# Designing an antibody against a Parabasalia ubiquitin family protein

The target is a ubiquitin family protein from Parabasalia.

Target sequence: MDNLDNQNTQVKEDGQEDGAGTINITITDPQGDEVLFKIKRTAKMRRLFSAYCKRMSVDPDSMRFFHQGERINDDDTPDSLVLKDGAKIDAFVRQVAGAF

Starting antibody Fv, numbered sequentially along each chain: VH: EVQLQQSGPELVQPGASVKISCKTSGYDLTYELMHWVKQSHGKSLEWIGGIYPSTGQASYKQSFKDKATLTVDKSSSTAYMELNSLTSEDSAVYYCATEDLDYWGQGTLVTVSA VL: DILLTQSPAILSVSPGERVSFSCRASQSVSNYLHWFQQRINGSPRLLIEYASDLLSGIPSRFSGSGSGTDFTLTINSVESEDIADYYCQQGYSPLTTFGSGTKLEIK

The predicted pose of the binder on its target:
């Protein structure tokens, strides 16, 4: 069992207090390691992706993020994606070798 | 409301060490990286490093790896930065800041007397 | 390290004038470019994140634009309370860097 979820990162929008209107999201990397985040339902996903990439020490353009097989855009929010608490997001390395 | 309260100014001799505290309120340290930033008089901001309170893992800019040590006490919601072997080049204001850099401490002036 | 070059070093404008601050990155930072205000004796204050997203509580006279390597912060009608130093910062690289700064003066 993997207990790495203790490396949680909370993403906040513009000084909003925590607890009200927040959502827990798990990002799973290609190796299957999970990182838990807590963000406002109105926060743009780019804050989440930025926090993830910084934790993983990678450039943001090197990663792609999917929910249930659909690519997530930077301007999406948990609300616009209709995410539920505990939503899972898959992180994939962008395939830049071979020009695709 | 998120607030970061730093310890007061320090006047120290060369070769000494200082430990700066950053106490948070309204901010769950468990979930966010805490940044530390240096600003020498009249100069720009320089990132020192950051720490993830959940694991105690810290990362540092290379030039600060032998200078700074970042720690966190989750029970008191306080992050710390220790600066060792101080020289006049370490005289600066030091800030803590939240992961998205949207909340900053008030700064801690460290003056290393010649 | 990604170098952020701000120009000019000093902007001197009249009250009510439109002013623009330039930030150029040594390599692409996509839209991971953020703008800060620092008043004398104050802490940095985040104004704009991700090139163009204005933070809550920041006056609407502030705006940001750009992507890649060239970014602009604009104040469309400068007020006396805007006297401060302005910094850009990139969060693209794990090694976060800040720009050299531009001082805004009101003449």
């Amino acid at each position: 069992m993997d207990n790495l979820d203790n490396q949680n990162t909370q993403v906040k929008e513009d000084g909003q207090e925590d607890g009200a209107g927040t959502i827990n999201i798990t990002i799973t990397d290609p190796q299957g390691d999970e990182v838990l985040f807590k963000i406002k339902r109105t926060a743009k996903m780019r804050r989440l992706f930025s926090a993830y990439c910084k934790r993983m020490s990678v450039d943001p353009d090197s990663m792609r993020f999917f929910h249930q097989g659909e690519r997530i855009n930077d301007d999406d929010t948990p609300d616009s994606l209709v995410l539920k608490d505990g939503a899972k997001i898959d992180a994939f390395v962008r395939q830049v070798a071979g020009a695709f | 409301e998120v607030q970061l309260q730093q310890s007061g100014p320090e006047l120290v001799q060369p070769g000494a060490s200082v430990k700066i505290s950053c106490k948070t309120s309204g901010y769950d340290l468990t979930y966010e990286l805490m940044h530390w930033v240096k600003q020498s008089h009249g100069k720009s901001l320089e990132w020192i490093g950051g720490i993830y309170p959940s694991t105690g893992q810290a990362s540092y800019k290379q030039s600060f790896k032998d200078k700074a040590t970042l720690t966190v006490d989750k029970s008191s919601s306080t992050a710390y930065m220790e600066l060792n072997s101080l020289t006049s080049e370490d005289s600066a204001v030091y800030y803590c800041a939240t992961e998205d850099l949207d909340y900053w401490g008030q700064g801690t002036l460290v003056t290393v007397s010649a | 390290d990604i170098l952020l070059t701000q120009s000019p070093a000093i902007l001197s404008v009249s009250p009510g004038e439109r002013v623009s601050f330039s930030c150029r990155a040594s390599q692409s930072v996509s839209n991971y470019l953020h703008w800060f205000q620092q008043r004398i004796n104050g802490s940095p204050r985040l104004l704009i994140e991700y090139a163009s997203d204005l933070l809550s509580g920041i006056p609407s006279r502030f705006s940001g634009s750009g992507s890649g390597t060239d970014f602009t912060l604009t104040i469309n009608s400068v007020e006396s309370e805007d006297i401060a130093d302005y910094y850009c910062q990139q969060g693209y690289s794990p090694l976060t860097t800040f720009g050299s700064g531009t001082k805004l003066e009101i003449k």

All structures and binding effects here are computed, not measured.

## 1. What does light-chain Tyr92Glu do?

Tyr92, in CDR-L3, lies against target Asp59, Pro60 and Asp61, hydrogen bonding to Asp61.

Prediction: Binding is much weaker, and the starting design remains the baseline. No reliable pose emerges. Glutamate probably suffers both from losing the ring and from facing two aspartates.

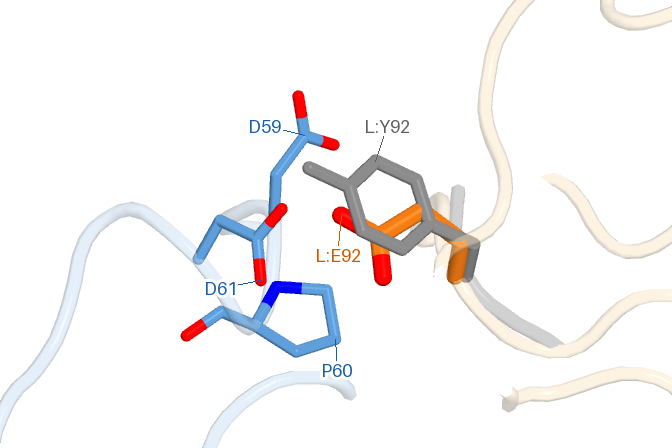
Light-chain Tyr92Glu overlaid on the earlier pose, with the old side chain gray, the new one orange and target Asp59, Pro60 and Asp61 blue. Only one of the repeated predictions is pictured each time, with dashes for its possible hydrogen bonds; the text counts only contacts that most of the models share.

## 2. How does heavy-chain Ser54Asp fare?

Ser54, in CDR-H2, rests against target Gln7.

Prediction: The mutation greatly stabilizes the complex and enters the baseline. Asp54 forms a salt bridge with target Arg55, a likely source of the gain. The pose also shifts, letting heavy-chain Tyr27 touch target Thr22 and hydrogen bond to the Lys38 backbone.

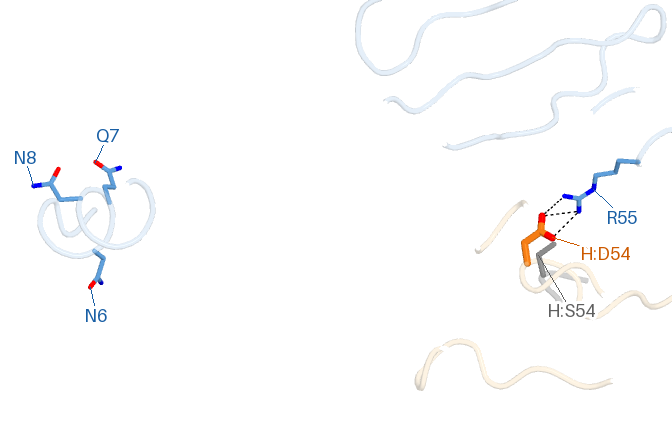
Heavy-chain Ser54Asp with target Gln7 and Arg55.

## 3. What about heavy-chain Gly26Gln, Leu33Met and Asp54Ser with light-chain Tyr92Trp?

Gly26 and Leu33 make no steady target contact. Asp54 pairs with target Arg55, and Tyr92 touches target Pro60.

Prediction: Binding weakens sharply, so the baseline stands. The mutant has no dependable pose. Undoing the Asp54 salt bridge probably contributes, though the other mutations may too.

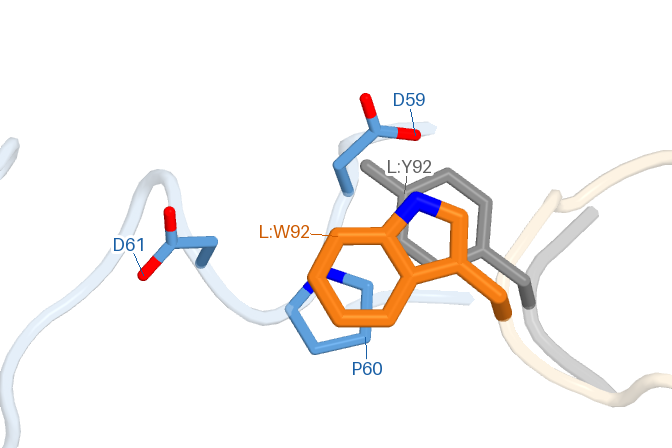
Light-chain Tyr92Trp with target Asp59, Pro60 and Asp61.

## 4. What comes of heavy-chain Asp100Trp and Leu101Phe with light-chain Asp53Glu and Pro94Met?

Asp100, in CDR-H3, pairs with target Arg47, while Leu101 has no steady contact. Asp53 bridges to target Lys44 and Arg46, and Pro94 grazes Lys54 and Ser57.

Prediction: Binding is stronger, and all four mutations join the baseline. Trp100 packs against target Arg47 and Ala51 and hydrogen bonds to the Arg47 backbone. Met94 meets target Lys54, Glu53 keeps only the Arg46 bridge, and Phe101 makes no steady contact. Better coverage of the target helix may explain the gain, but no mutation is isolated.

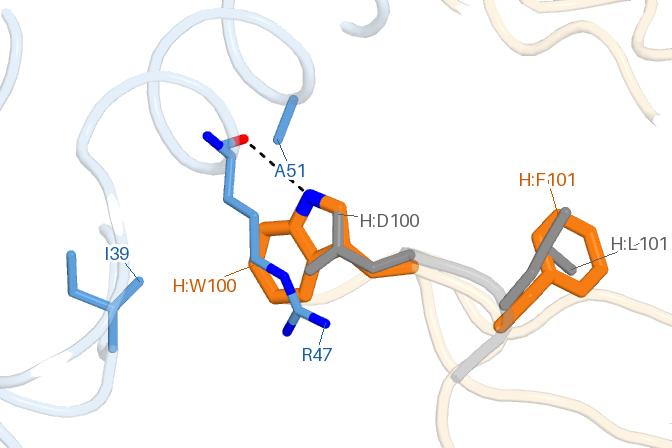
Heavy-chain Asp100Trp and Leu101Phe with target Ile39, Arg47 and Ala51.

## 5. How do light-chain Ser30Asp and Tyr50Arg affect binding?

Ser30 brushes target Asp61. Tyr50, in CDR-L2, lies across target Arg46, Arg47 and Ser50.

Prediction: The pair strongly destabilizes the complex and is dropped. No credible pose is found. Both mutations put like charges together, so repulsion is plausible at either site.

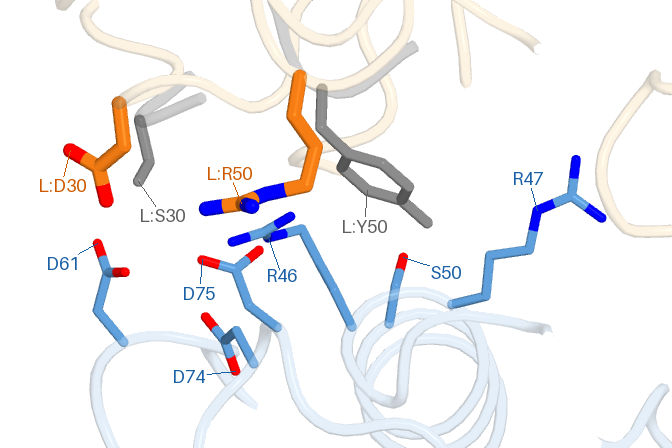
Light-chain Tyr50Arg and Ser30Asp overlaid on the earlier pose, with target Arg46, Arg47, Ser50 and Asp61.

## 6. What about heavy-chain Tyr31Leu and Glu99Val with light-chain Tyr92Val and Met94Trp?

Tyr31 touches target Leu36, Glu99 touches Ala51 and Met94 touches Lys54. Tyr92 contacts target Pro60 and hydrogen bonds to Asp59.

Prediction: Binding is far weaker, leaving the baseline unchanged. In a shifted pose, Leu31 still meets target Leu36 and Trp94 makes a backbone hydrogen bond to Lys54. Both valines hardly reach their partners, suggesting they are too short.

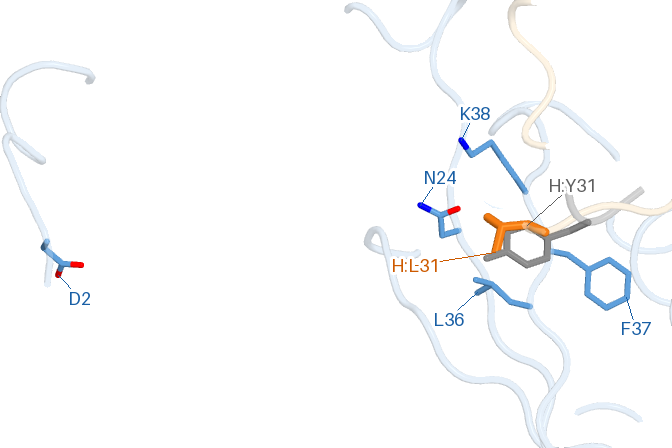
Heavy-chain Tyr31Leu with target Leu36, Phe37 and Lys38.

## 7. What follows from heavy-chain Trp100Leu and light-chain Met94Pro?

Trp100 covers target Arg47 and Ala51, and Met94 rests on target Lys54.

Prediction: Together they weaken binding greatly, and neither is kept. The pose moves, and Pro94 meets target Ser57 instead. Leu100 touches only Arg47, without the backbone hydrogen bond. Leucine probably cannot replace the indole's breadth or its donor group, though proline may share the blame.

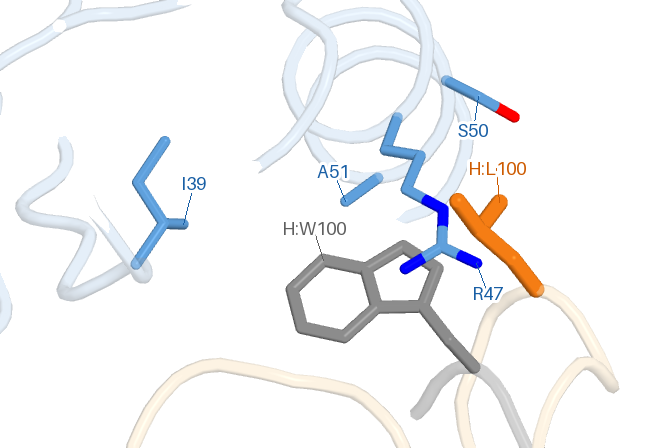
Heavy-chain Trp100Leu with target Arg47, Ser50 and Ala51.

## 8. How do heavy-chain Asp54Ala and Trp100Asn fare?

Asp54 pairs with target Arg55, while Trp100 sits on Arg47 and Ala51.

Prediction: The complex is much less stable, and the baseline holds. Ala54 has no steady partner, and Asn100 only packs against target Arg47. The lost salt bridge and the smaller contact surface could both matter.

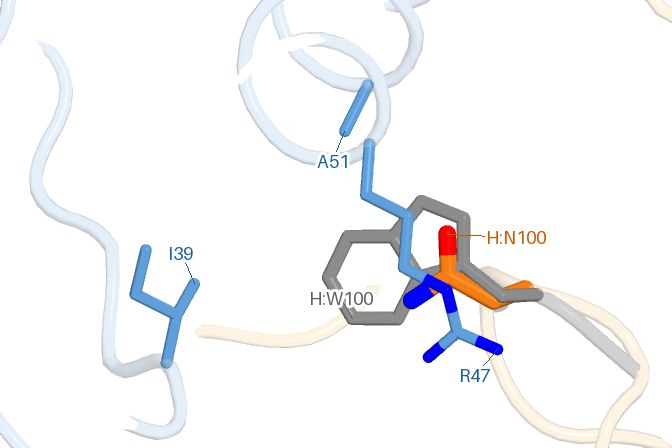
Heavy-chain Trp100Asn with target Ile39, Arg47 and Ala51.

## 9. What does heavy-chain Asp102His change?

Asp102, in CDR-H3, forms a salt bridge with target Arg47.

Prediction: Binding drops steeply, so Asp102 stays. Histidine only skims Arg47, the pose shifts, and heavy-chain Tyr103 loses its hydrogen bond to target Lys40. The negative charge appears important.

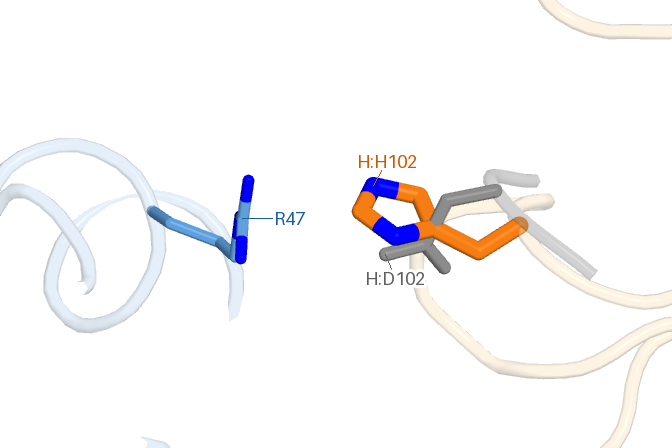
Heavy-chain Asp102His with target Arg47.

## 10. What is the effect of heavy-chain Asp54Gly?

This mutation removes the side chain paired with target Arg55.

Prediction: Binding is much weaker, and the mutant is set aside. Gly54 makes no steady contact, and new packing of heavy-chain Tyr31 against target Phe37 and Lys38 does not compensate. This single change points to the salt bridge, although glycine may also loosen the loop.

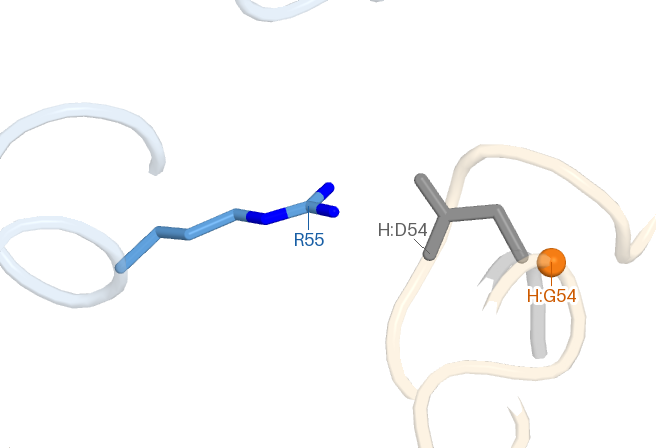
Heavy-chain Asp54Gly with target Arg55.

## 11. What about heavy-chain Tyr103Leu with light-chain Tyr32Trp?

Tyr103 hydrogen bonds to target Lys40. Tyr32, in CDR-L1, touches target Ser50 and Pro60.

Prediction: The pair weakens binding and is not retained. Trp32 keeps both partners, but the pose shifts and Leu103 meets target Gln10, Val11 and Lys12 instead of Lys40. The contacts offer no clear cause.

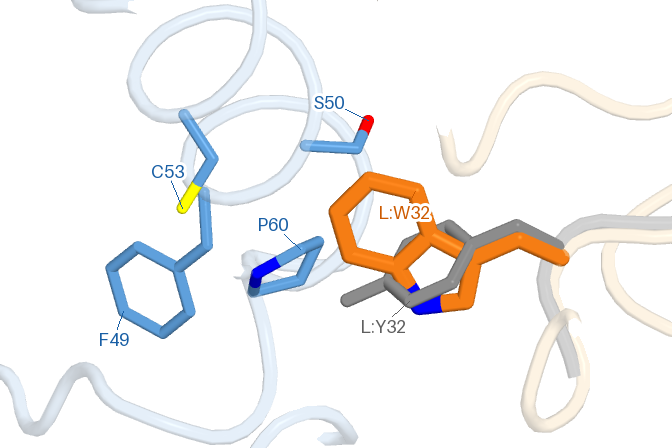
Light-chain Tyr32Trp with target Ser50 and Pro60, the old binder overlaid on the new pose.

## 12. What comes of heavy-chain Tyr52Phe and Glu99Arg with light-chain Tyr50Phe and Leu55Phe?

Tyr52 lies against target Arg55, and Glu99 against Ala51. Tyr50 spans target Arg46, Arg47 and Ser50, while Leu55 grazes Arg47.

Prediction: This mutant greatly destabilizes the complex, so the baseline remains. Its pose is unresolved. Arg99 may be repelled by the basic helix, but the three phenylalanines cannot be cleared.

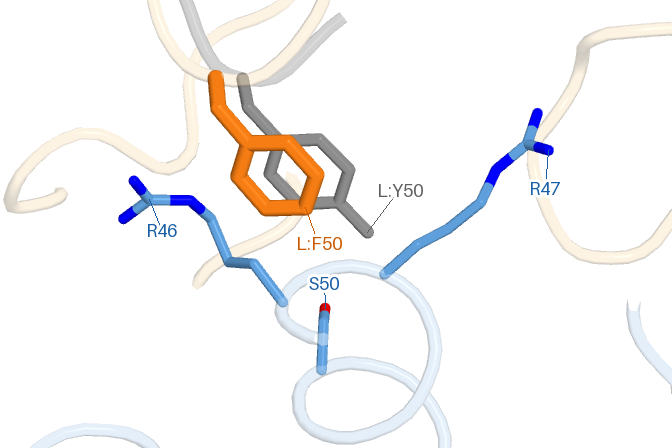
Light-chain Tyr50Phe with target Arg46, Arg47 and Ser50.

## 13. How do heavy-chain Asp28Tyr and Trp100Glu fare with light-chain Asn31Glu and Tyr92Arg?

Asp28 pairs with target Lys38, Trp100 covers Arg47 and Ala51, Asn31 brushes Arg46, and Tyr92 contacts Asp59 and Pro60.

Prediction: Binding is far weaker, and none is carried forward. Arg92 bridges to target Asp59 and Asp61, while Glu31 still scarcely reaches Arg46. Tyr28 and Glu100 merely pack against Lys38 and Arg47, respectively. Their lost interactions may outweigh the new bridges.

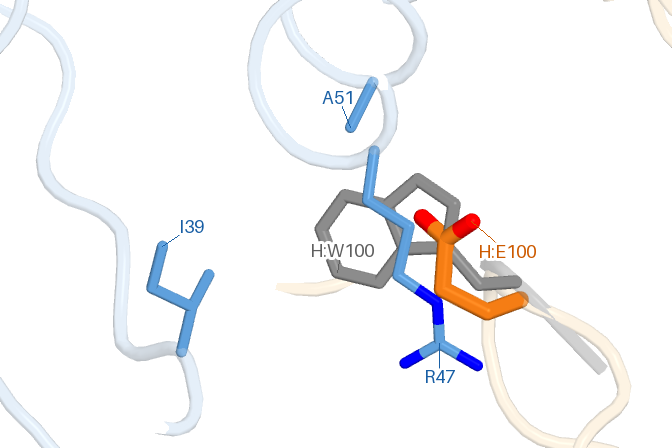
Heavy-chain Trp100Glu with target Ile39, Arg47 and Ala51.

## 14. What does heavy-chain Tyr52Phe do alone?

Tyr52 rests against target Arg55, and the mutation removes only its hydroxyl.

Prediction: Binding is weaker, so tyrosine stays. Phe52 still touches Arg55, but the pose shifts, costing the hydrogen bond to target Lys40 and two light-chain contacts with target Ser50. The local contacts do not explain why the hydroxyl matters.

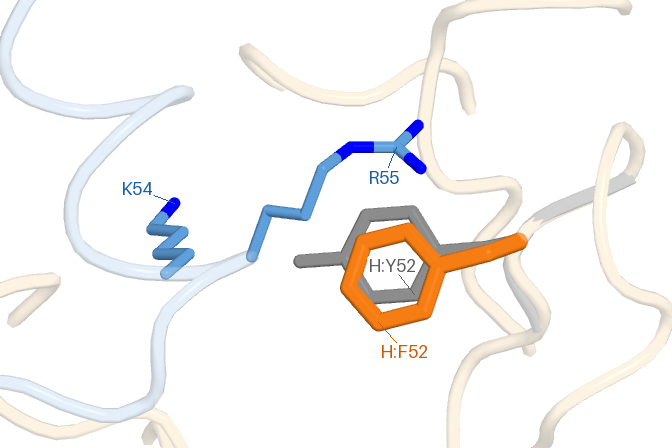
Heavy-chain Tyr52Phe with target Lys54 and Arg55, the old binder overlaid on the new pose.

## 15. What about heavy-chain Tyr52His with light-chain Glu53Leu?

Tyr52 contacts target Arg55. Glu53 pairs with target Arg46 but also sits near Asp75.

Prediction: These mutations sharply weaken binding and are discarded. No trustworthy pose results. Any relief from repulsion by Asp75 is probably outweighed by losing the salt bridge, the tyrosine or both.

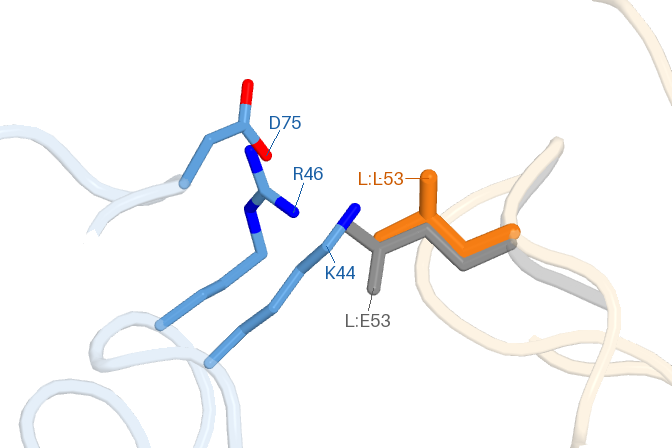
Light-chain Glu53Leu overlaid on the earlier pose, with target Lys44, Arg46 and Asp75.

## 16. How does heavy-chain Asp102Gly fare?

Glycine replaces the aspartate that pairs with target Arg47.

Prediction: The complex is strongly destabilized, and the baseline is unchanged. Gly102 has no steady contact, and hydrogen bonds to target Lys40 and Asp59 vanish elsewhere. As with histidine, the missing charge is the likely cause.

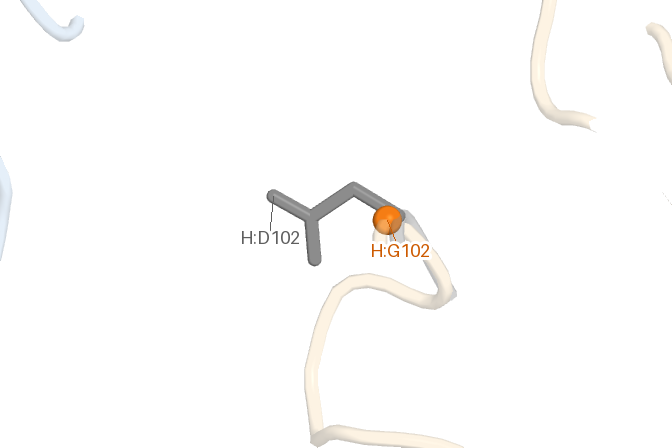
Heavy-chain Asp102Gly, the old binder overlaid on the new pose, with no target residue close enough to draw.

## 17. What follows from heavy-chain Tyr103Gly and light-chain Tyr92Lys?

Tyr103 hydrogen bonds to target Lys40. Tyr92 hydrogen bonds to target Asp59 and touches Pro60.

Prediction: The pair strengthens binding and becomes part of the baseline. Lys92 keeps the Pro60 contact and bridges to target Asp61. Gly103 has no steady partner, but heavy-chain Glu99 gains a salt bridge with target Lys54. Better charge matching is a plausible reason, though neither mutation is tested alone.

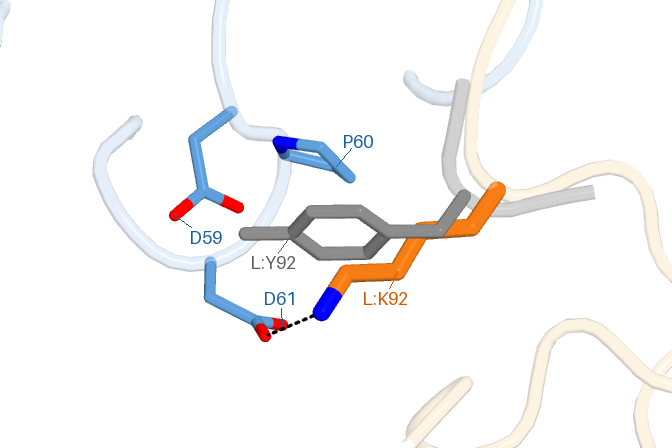
Light-chain Tyr92Lys with target Asp59, Pro60 and Asp61.

## 18. What does heavy-chain Asp54Gln do?

A longer, neutral amide replaces the acid paired with target Arg55.

Prediction: Binding is much weaker, so Asp54 remains. Gln54 turns to target Leu36, hydrogen bonding to its backbone. In the shifted pose, heavy-chain Tyr27 loses its contacts and Glu99 trades target Lys54 for Arg55. Polarity alone seems unable to replace the charge.

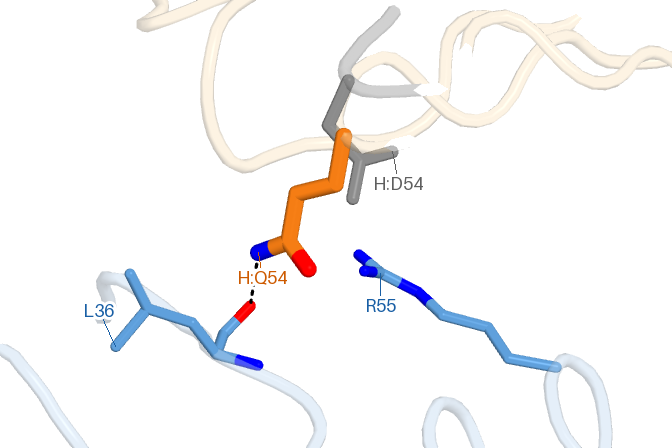
Heavy-chain Asp54Gln with target Leu36 and Arg55.

## What does this target want from a binder?

The best design is mutant 17, with a confidently modelled interface and far stronger predicted binding than the start. It carries heavy-chain Ser54Asp, Asp100Trp, Leu101Phe and Tyr103Gly, plus light-chain Asp53Glu, Tyr92Lys and Pro94Met.

Final sequences: VH: EVQLQQSGPELVQPGASVKISCKTSGYDLTYELMHWVKQSHGKSLEWIGGIYPDTGQASYKQSFKDKATLTVDKSSSTAYMELNSLTSEDSAVYYCATEWFDGWGQGTLVTVSA VL: DILLTQSPAILSVSPGERVSFSCRASQSVSNYLHWFQQRINGSPRLLIEYASELLSGIPSRFSGSGSGTDFTLTINSVESEDIADYYCQQGKSMLTTFGSGTKLEIK

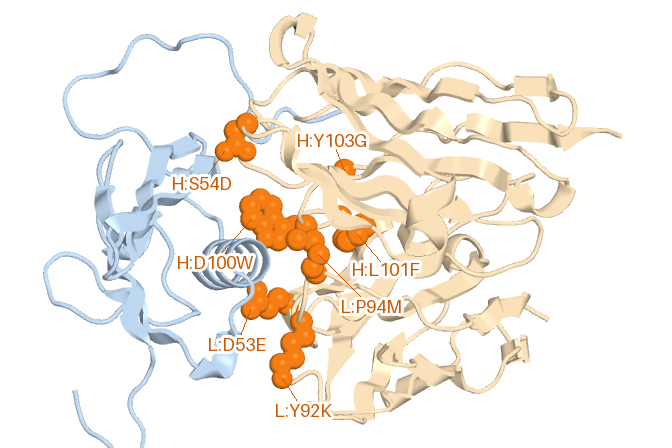
The final complex, with the target pale blue, the binder pale orange and side chains that differ from the start as orange spheres.

The predictions favor acids facing the target's basic helix. Single mutations give the clearest support to heavy-chain Asp54 against target Arg55 and heavy-chain Asp102 against target Arg47. Heavy-chain Glu99 and light-chain Glu49 and Glu53 add bridges to target Lys54, Arg47 and Arg46, respectively.

They also favor aromatics over that helix. Heavy-chain position 52 prefers tyrosine to phenylalanine, while support for heavy-chain Trp100 and light-chain Tyr50 comes from combined mutations. So does support for light-chain Met94 against target Lys54, and for light-chain Lys92, which suits the acidic patch around target Pro60.

The changes to avoid, by these predictions, are neutralizing heavy-chain position 54 or 102, shrinking heavy-chain Trp100, and placing acids beside target Asp59 and Asp61 or bases against the helix.